The target is a knottin scorpion toxin-like domain-containing protein from Caryophyllales.

Target sequence: MKHQVKPFAAIFIMLLLTLASEARMCKRPSQKFRGLCTRDTNCVSVCATEGYANGDCHGLRRRCICSKPCP

Starting antibody Fv, with heavy (H:) and light (L:) chains each numbered sequentially: VH: EVKLHQSGAELVNPGASVKISCKAPGYTFTYNNTEWVKQRPGHGLEWIGEININKGKTNYNEKFKDKATFTADTSSNTAYMQLSSLTSDDSAVYYCAKVVAIYWGQGTTVTVSS VL: DIELTQSPSSMYASLGERVTITCKASQDISFYVNWFQQKPGKSPKTLIYHADLLFDGVPSRFSGSGSGQDYSLIISSLEFEDMGIYYCLQNYSNPLTFGGGTKLELK

Backbone model:
Amino acid sequence: MKHQVKPFAAIFIMLLLTLASEARMCKRPSQKFRGLCTRDTNCVSVCATEGYANGDCHGLRRRCICSKPCP
Amino acid sequence: EVKLHQSGAELVNPGASVKISCKAPGYTFTYNNTEWVKQRPGHGLEWIGEININKGKTNYNEKFKDKATFTADTSSNTAYMQLSSLTSDDSAVYYCAKVVAIYWGQGTTVTVSS
Amino acid sequence: DIELTQSPSSMYASLGERVTITCKASQDISFYVNWFQQKPGKSPKTLIYHADLLFDGVPSRFSGSGSGQDYSLIISSLEFEDMGIYYCLQNYSNPLTFGGGTKLELK
Repeated sequence: MKHQVKPFAAIFIMLLLTLASEARMCKRPSQKFRGLCTRDTNCVSVCATEGYANGDCHGLRRRCICSKPCP
Repeated sequence: EVKLHQSGAELVNPGASVKISCKAPGYTFTYNNTEWVKQRPGHGLEWIGEININKGKTNYNEKFKDKATFTADTSSNTAYMQLSSLTSDDSAVYYCAKVVAIYWGQGTTVTVSS
Repeated sequence: DIELTQSPSSMYASLGERVTITCKASQDISFYVNWFQQKPGKSPKTLIYHADLLFDGVPSRFSGSGSGQDYSLIISSLEFEDMGIYYCLQNYSNPLTFGGGTKLELK
């Protein structure tokens, strides 16, 4: 019983730590991206010049949203 | 700050295969496709295709589907392109690129002896 | 495949001259255009991406414009170091395709 709980709890804690790290993302709409966002890669490139490590098309892939780990 | 480093020049016999590598050790973007481009005088630049380093998913230009094979090593963030059944038409400079051809490698010259 | 027609194929220009290079796509590519420079024996260097965004470290004399099918690279005042070949590429859809290039030589 205790051994089953320990491995499960360790896996759960690792999952929680992973989720907490990802939950610290700072996001904003790209200020420079023009046109419909149809490919994440183009959004990534525009967001990089705005100081963001990532970019994703959101809302049926229409808006370019930039993201980076929060300071 | 993104730097792509390709393996060195290759001189190979017709009918052989060659494998070119592309490392991106400073690459931190979540989107992690590596794209491959061929350049020859008189034929311009041609997109060969791409591979997602993390997932292994490939997209090939139909023109190169029977010529090129992409693989990747996620742990070293390295992409590979193998060119098979080499002919003189395969003599070219091959580039890797990332972020939809924003960042470019230094190129790998392949010379197929005739 | 989306075809890109680049004009001119080559040109001579004087230092300080305004240079315009055009790229016409066979369909609307919605600003999904990059411009890059390649000097002899060197790898491509991105100048402009997403039609009009200046890549980090590129001199401000470079600019891009256009929409729909018609795009341009502009050098406001040509410098000696701008000699080379200029290419457009589209990343609207696969396969990515390239213009034929414009060789820019100084008078």

All structures and binding changes described here are computed predictions, not laboratory measurements.

The first variant, L:His50Leu + L:Asp52Trp, is predicted to weaken binding greatly. In the starting design, L:His50 rests against target Phe33 and Val46 and hydrogen bonds to the backbone of target Arg34, while L:Asp52 forms a salt bridge with that arginine. The variant cannot be placed reliably, but hydrophobic side chains probably make poor partners for Arg34.

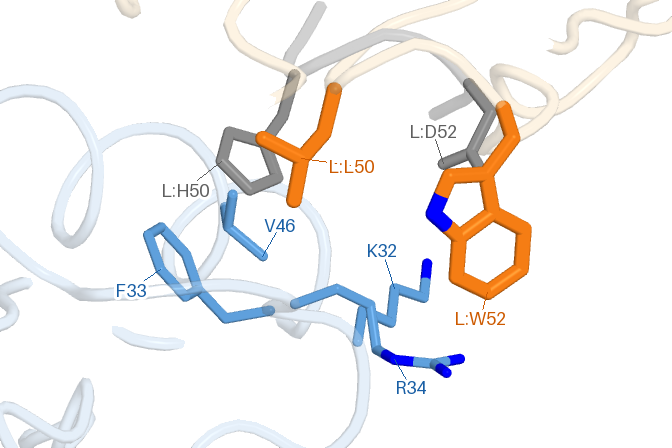
L:His50Leu + L:Asp52Trp, with old side chains in gray, new ones in orange, and target Lys32, Phe33, Arg34 and Val46 in blue. Only one of the repeated predictions is pictured each time, with dashes for its possible hydrogen bonds; the text goes by what most predictions agree on, which may be fewer bonds.

H:Thr30Val + L:Asn91Gln is expected to reduce affinity. H:Thr30 hydrogen bonds to target Asn54, and L:Asn91 to target Asn42 and Arg39. Valine has no hydroxyl and glutamine is longer than asparagine, so either could upset these bonds, although the new arrangement is too uncertain to tell.

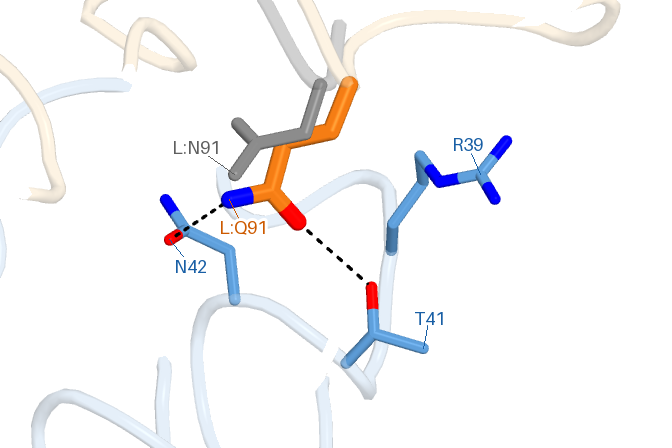
L:Asn91Gln beside target Arg39, Thr41 and Asn42.

H:Tyr31Phe + L:Leu53Met is predicted to be harmful. The original tyrosine lies against target Thr41 and Val44, and the leucine against target Lys32 and Val46. Both substitutions are conservative, and without a dependable model of the new complex the loss goes unexplained.

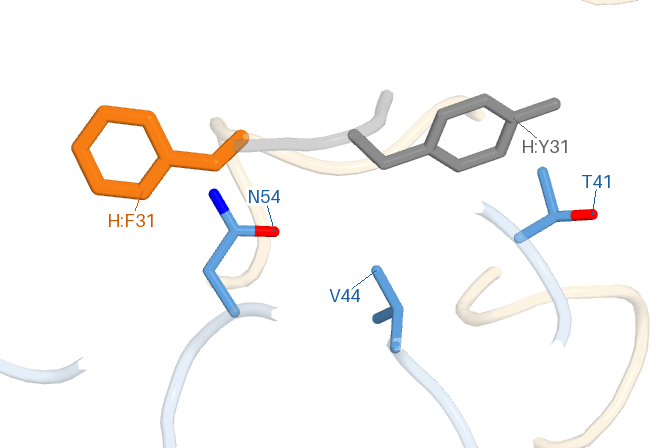
H:Tyr31Phe with target Thr41, Val44 and Asn54.

With L:Asn91Tyr + L:Tyr92His, the prediction is a strongly destabilized complex. L:Asn91 hydrogen bonds to target Asn42, whereas L:Tyr92 only grazes target Thr38 and Arg39. No trustworthy structure emerges, but a bulky ring may not fit where the small amide sits.

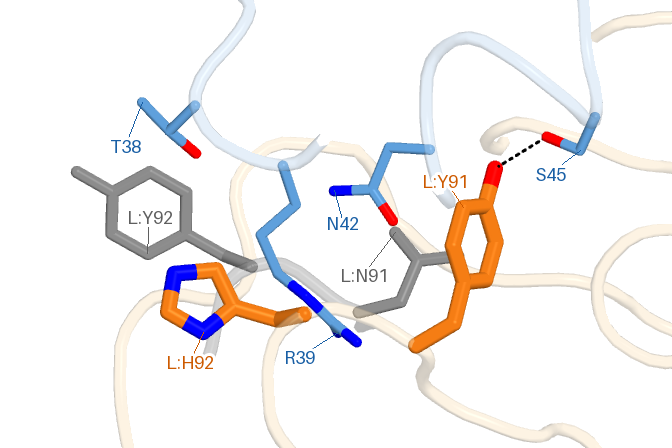
L:Asn91Tyr + L:Tyr92His near target Thr38, Arg39, Asn42 and Ser45.

L:Ser30Ala + L:Tyr92Trp is predicted to weaken binding, so the starting design remains the running best. Both original residues make only glancing contact with the target loop running from Arg34 to Arg39. That offers little explanation, and the variant's own contacts are unresolved.

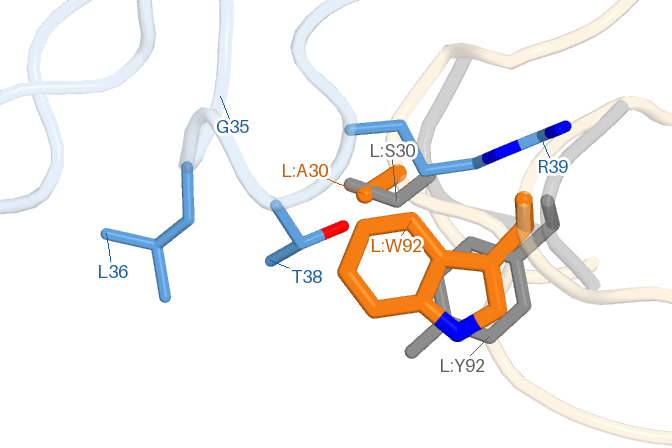
L:Ser30Ala + L:Tyr92Trp alongside target Gly35, Leu36, Thr38 and Arg39.

H:Val100Ala + L:Phe31Tyr is expected to enhance affinity and becomes the running best. In CDR-H3, alanine keeps valine's contact with target Thr41 and also reaches Asn42. In CDR-L1, tyrosine lies against target Arg34 and Gly35 just as phenylalanine does. The smaller alanine may let the target helix settle closer, but some contacts elsewhere are lost, and neither substitution can take sole credit.

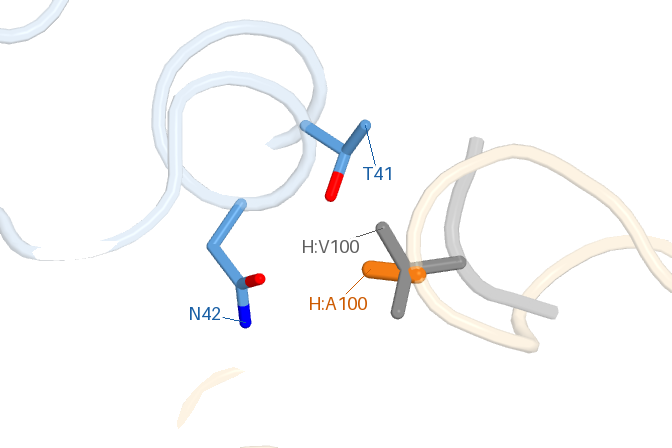
H:Val100Ala next to target Thr41 and Asn42.

H:Phe29Gly + L:Leu53Phe is predicted to leave binding about the same and is not kept. Glycine gives up the contact H:Phe29 makes with target Val44. The new CDR-L2 ring covers target Lys32, Val46 and Thr49, where leucine in the running best meets only Val46. Packing gained in one place may offset packing lost in the other.

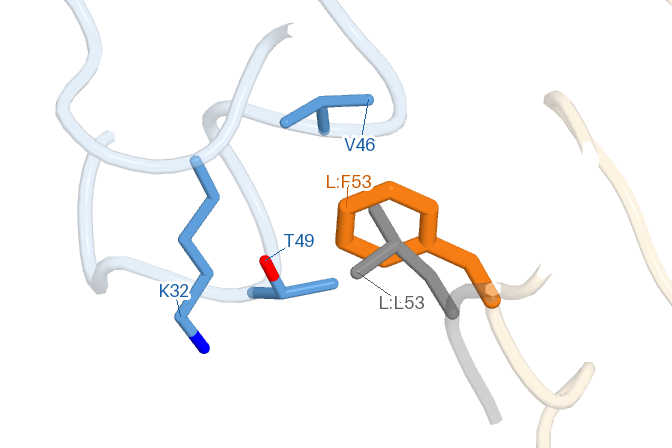
L:Leu53Phe with target Lys32, Val46 and Thr49.

H:Tyr31Trp + L:Ser93Leu is predicted to be harmless but no help, and the running best stands. H:Tyr31 sits against target Asp40 and Thr41, and L:Ser93 brushes target Arg39. Neither replacement holds a steady contact, which suggests that these positions contribute little in this design.

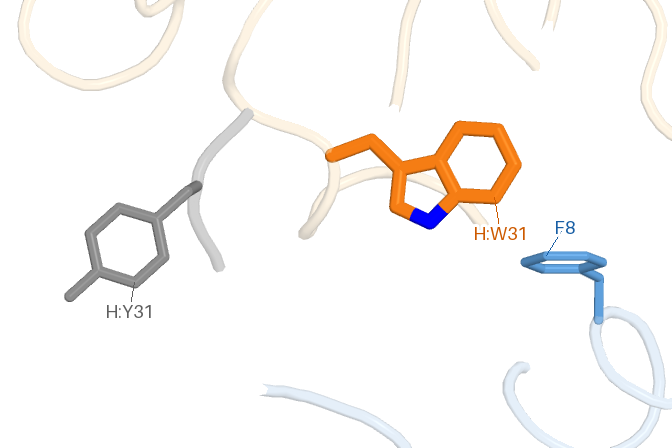
H:Tyr31Trp, with the previous binder superimposed on the new pose and target Phe8 drawn.

H:Val99Leu + L:Tyr32Asn is predicted to strengthen binding, and both substitutions carry forward. The longer leucine spans target Val44 and Ser45, where valine reaches only Ser45. L:Asn32 gives up tyrosine's broad packing and its bonds to target Thr38, but keeps the hydrogen bond to the Leu36 backbone and adds one to Asn42.

The neighbors adjust too. H:Glu35 gains a salt bridge with target Arg39, L:Ser30 bonds to the target Leu36 backbone, and the L:Asn91 backbone switches from target Arg39 to Asn42. Removing the ring may make room for this polar network, though the leucine could matter as well.

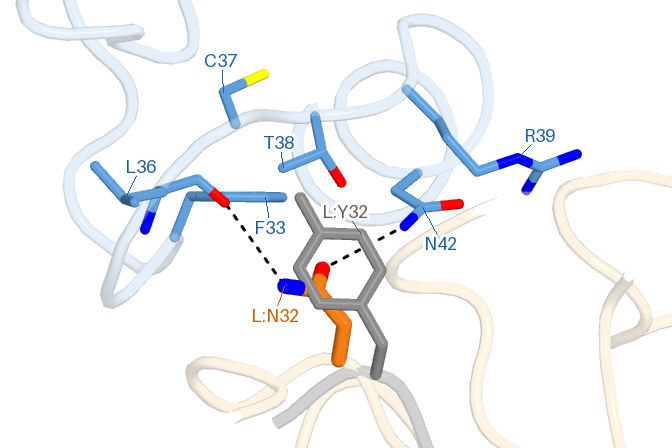
L:Tyr32Asn among target Phe33, Leu36, Thr38, Arg39 and Asn42.

L:Asp52Gly + L:Tyr92Glu is predicted to destabilize the complex. Glycine removes the salt bridge with target Arg34. In the running best, L:Tyr92 leans on target Thr38 and bonds to it through its own backbone, whereas glutamate hardly engages it. The bridge from H:Glu35 to target Arg39 also disappears, so the cost plausibly comes from loosening both ends of the target loop.

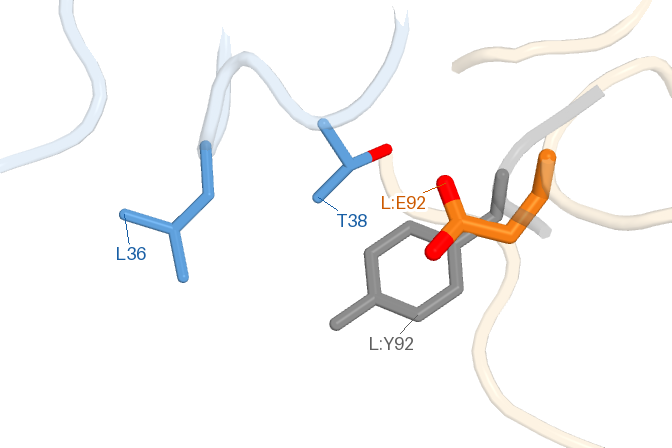
L:Tyr92Glu near target Leu36 and Thr38.

H:Tyr31Asp + L:Tyr49Asn is predicted to be helpful and gives a new running best. H:Tyr31 contacts target Asp40, Val44 and Asp56, while the shorter aspartate sits against Thr41 and Val44. In the light chain framework, asparagine trades tyrosine's packing against target Val46 and Thr49 for a hydrogen bond to Ser45. Compact polar residues may suit this partly polar helix better than large rings, though the separate effects are unknown.

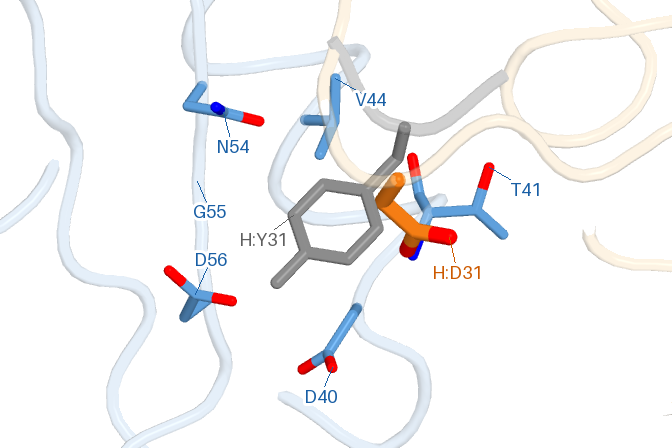
H:Tyr31Asp with target Asp40, Thr41, Val44, Asn54 and Asp56.

A large drop in affinity is expected from L:Asn49Tyr + L:Leu96Phe. The restored tyrosine rests on target Ser45 and Thr49 without asparagine's hydrogen bond. L:Phe96 touches target Arg39 as leucine does, but that arginine loses its salt bridge with H:Glu35. Hydrogen bonds from H:Ala100 and L:Asn32 go too, suggesting that the added bulk shifts the interface.

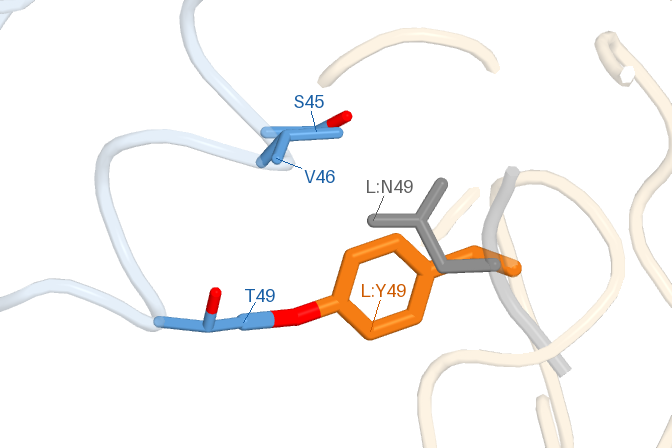
L:Asn49Tyr beside target Ser45, Val46 and Thr49.

H:Thr30Ser + H:Ala100Thr leaves predicted affinity essentially unchanged and is not adopted. Serine preserves the hydrogen bond to target Asn54. H:Thr100 exchanges alanine's packing and backbone bond to target Thr41 for hydrogen bonds to Arg39 and Asn42. The H:Glu35 salt bridge is lost, but the new bonds, including one from L:Asn94 to target Arg39, may compensate.

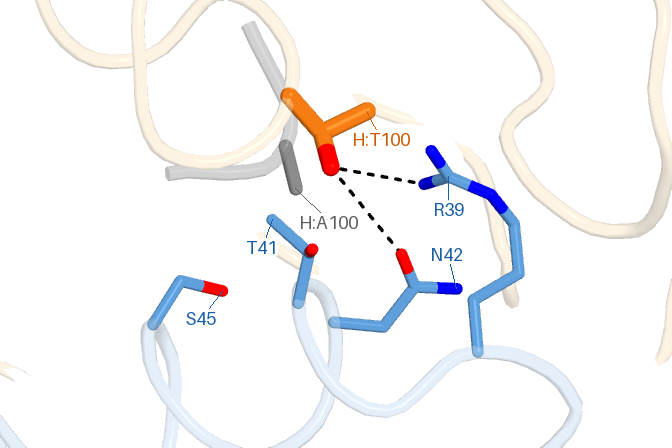
H:Ala100Thr with target Arg39, Thr41, Asn42 and Ser45.

L:Ser30Thr + L:Tyr92Glu is predicted to be very harmful. Threonine loses serine's hydrogen bond to the target Leu36 backbone, perhaps because its extra methyl group is awkward there. Glutamate again gives up tyrosine's hold on target Thr38. The H:Glu35 salt bridge and the H:Ala100 backbone bond also vanish, hinting at a disturbance that reaches the heavy chain.

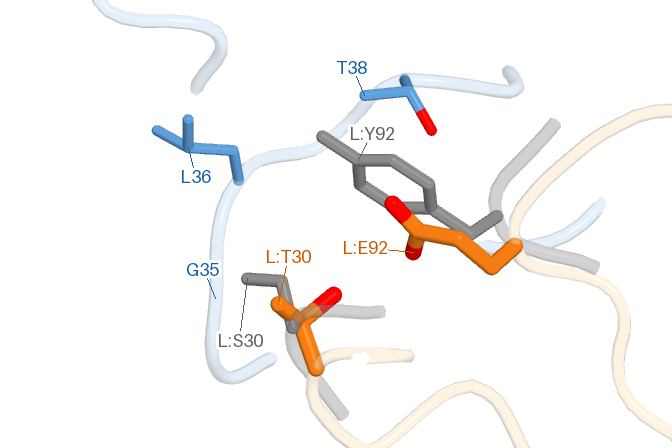
L:Ser30Thr + L:Tyr92Glu alongside target Gly35, Leu36 and Thr38.

For L:Tyr92His + L:Leu96Glu, binding is predicted to weaken sharply. L:Glu96 turns leucine's contact with target Arg39 into a salt bridge, but H:Glu35 loses its own bridge to that residue. Histidine only skims target Thr38, and H:Ala100 loses its backbone bond to target Thr41. The added charge seems to replace an existing partner while the surrounding fit suffers.

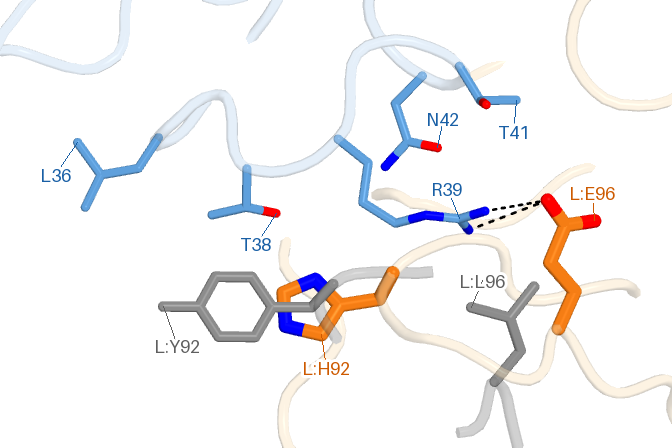
L:Tyr92His + L:Leu96Glu near target Leu36, Thr38, Arg39, Thr41 and Asn42.

The best design overall carries H:Tyr31Asp + H:Val99Leu + H:Val100Ala + L:Phe31Tyr + L:Tyr32Asn + L:Tyr49Asn. It is predicted to bind far better than the starting antibody, with a confidently modelled interface.

Final sequence: VH: EVKLHQSGAELVNPGASVKISCKAPGYTFTDNNTEWVKQRPGHGLEWIGEININKGKTNYNEKFKDKATFTADTSSNTAYMQLSSLTSDDSAVYYCAKLAAIYWGQGTTVTVSS VL: DIELTQSPSSMYASLGERVTITCKASQDISYNVNWFQQKPGKSPKTLINHADLLFDGVPSRFSGSGSGQDYSLIISSLEFEDMGIYYCLQNYSNPLTFGGGTKLELK

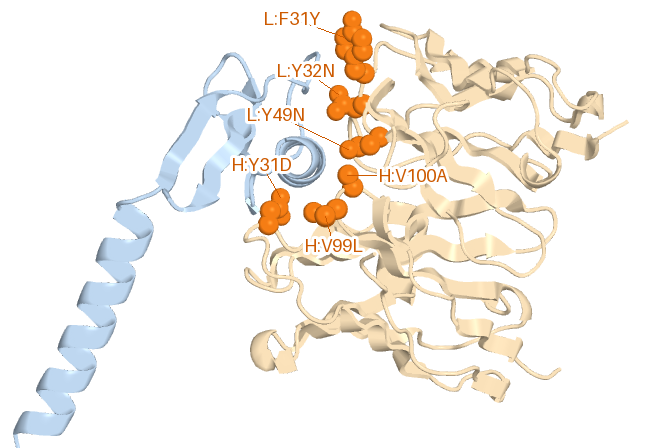
The final complex, with the target in pale blue, the binder in pale orange and the side chains that differ from the start as orange spheres.

Along the target loop, the predictions favor acidic partners for the arginines: L:Asp52 for Arg34, and H:Glu35 and H:Glu50 for Arg39, with L:Leu96 alongside. Small polar side chains at L:Ser30 and L:Asn32 bond to the loop's backbone, as does L:His50, while L:Tyr31 and L:Tyr92 supply aromatic packing.

Along the target helix, they favor mostly compact residues: H:Ala100 and H:Asp31 at Thr41, L:Asn32 and L:Asn91 at Asn42, and L:Asn49 at Ser45. Hydrophobic H:Leu99 and L:Leu53 cover target Val44 and Val46, and a hydroxyl at H:Thr30 reaches target Asn54 beyond the helix.

Because substitutions come in pairs, lessons about single positions remain inferences. With that caution, the predictions argue against replacing L:Tyr92, L:Ser30 or L:Asp52, enlarging L:Asn91, or putting a ring or an acid in place of L:Leu96. They favor modest side chains around the helix that leave the hydrogen bonds and salt bridges to the loop intact.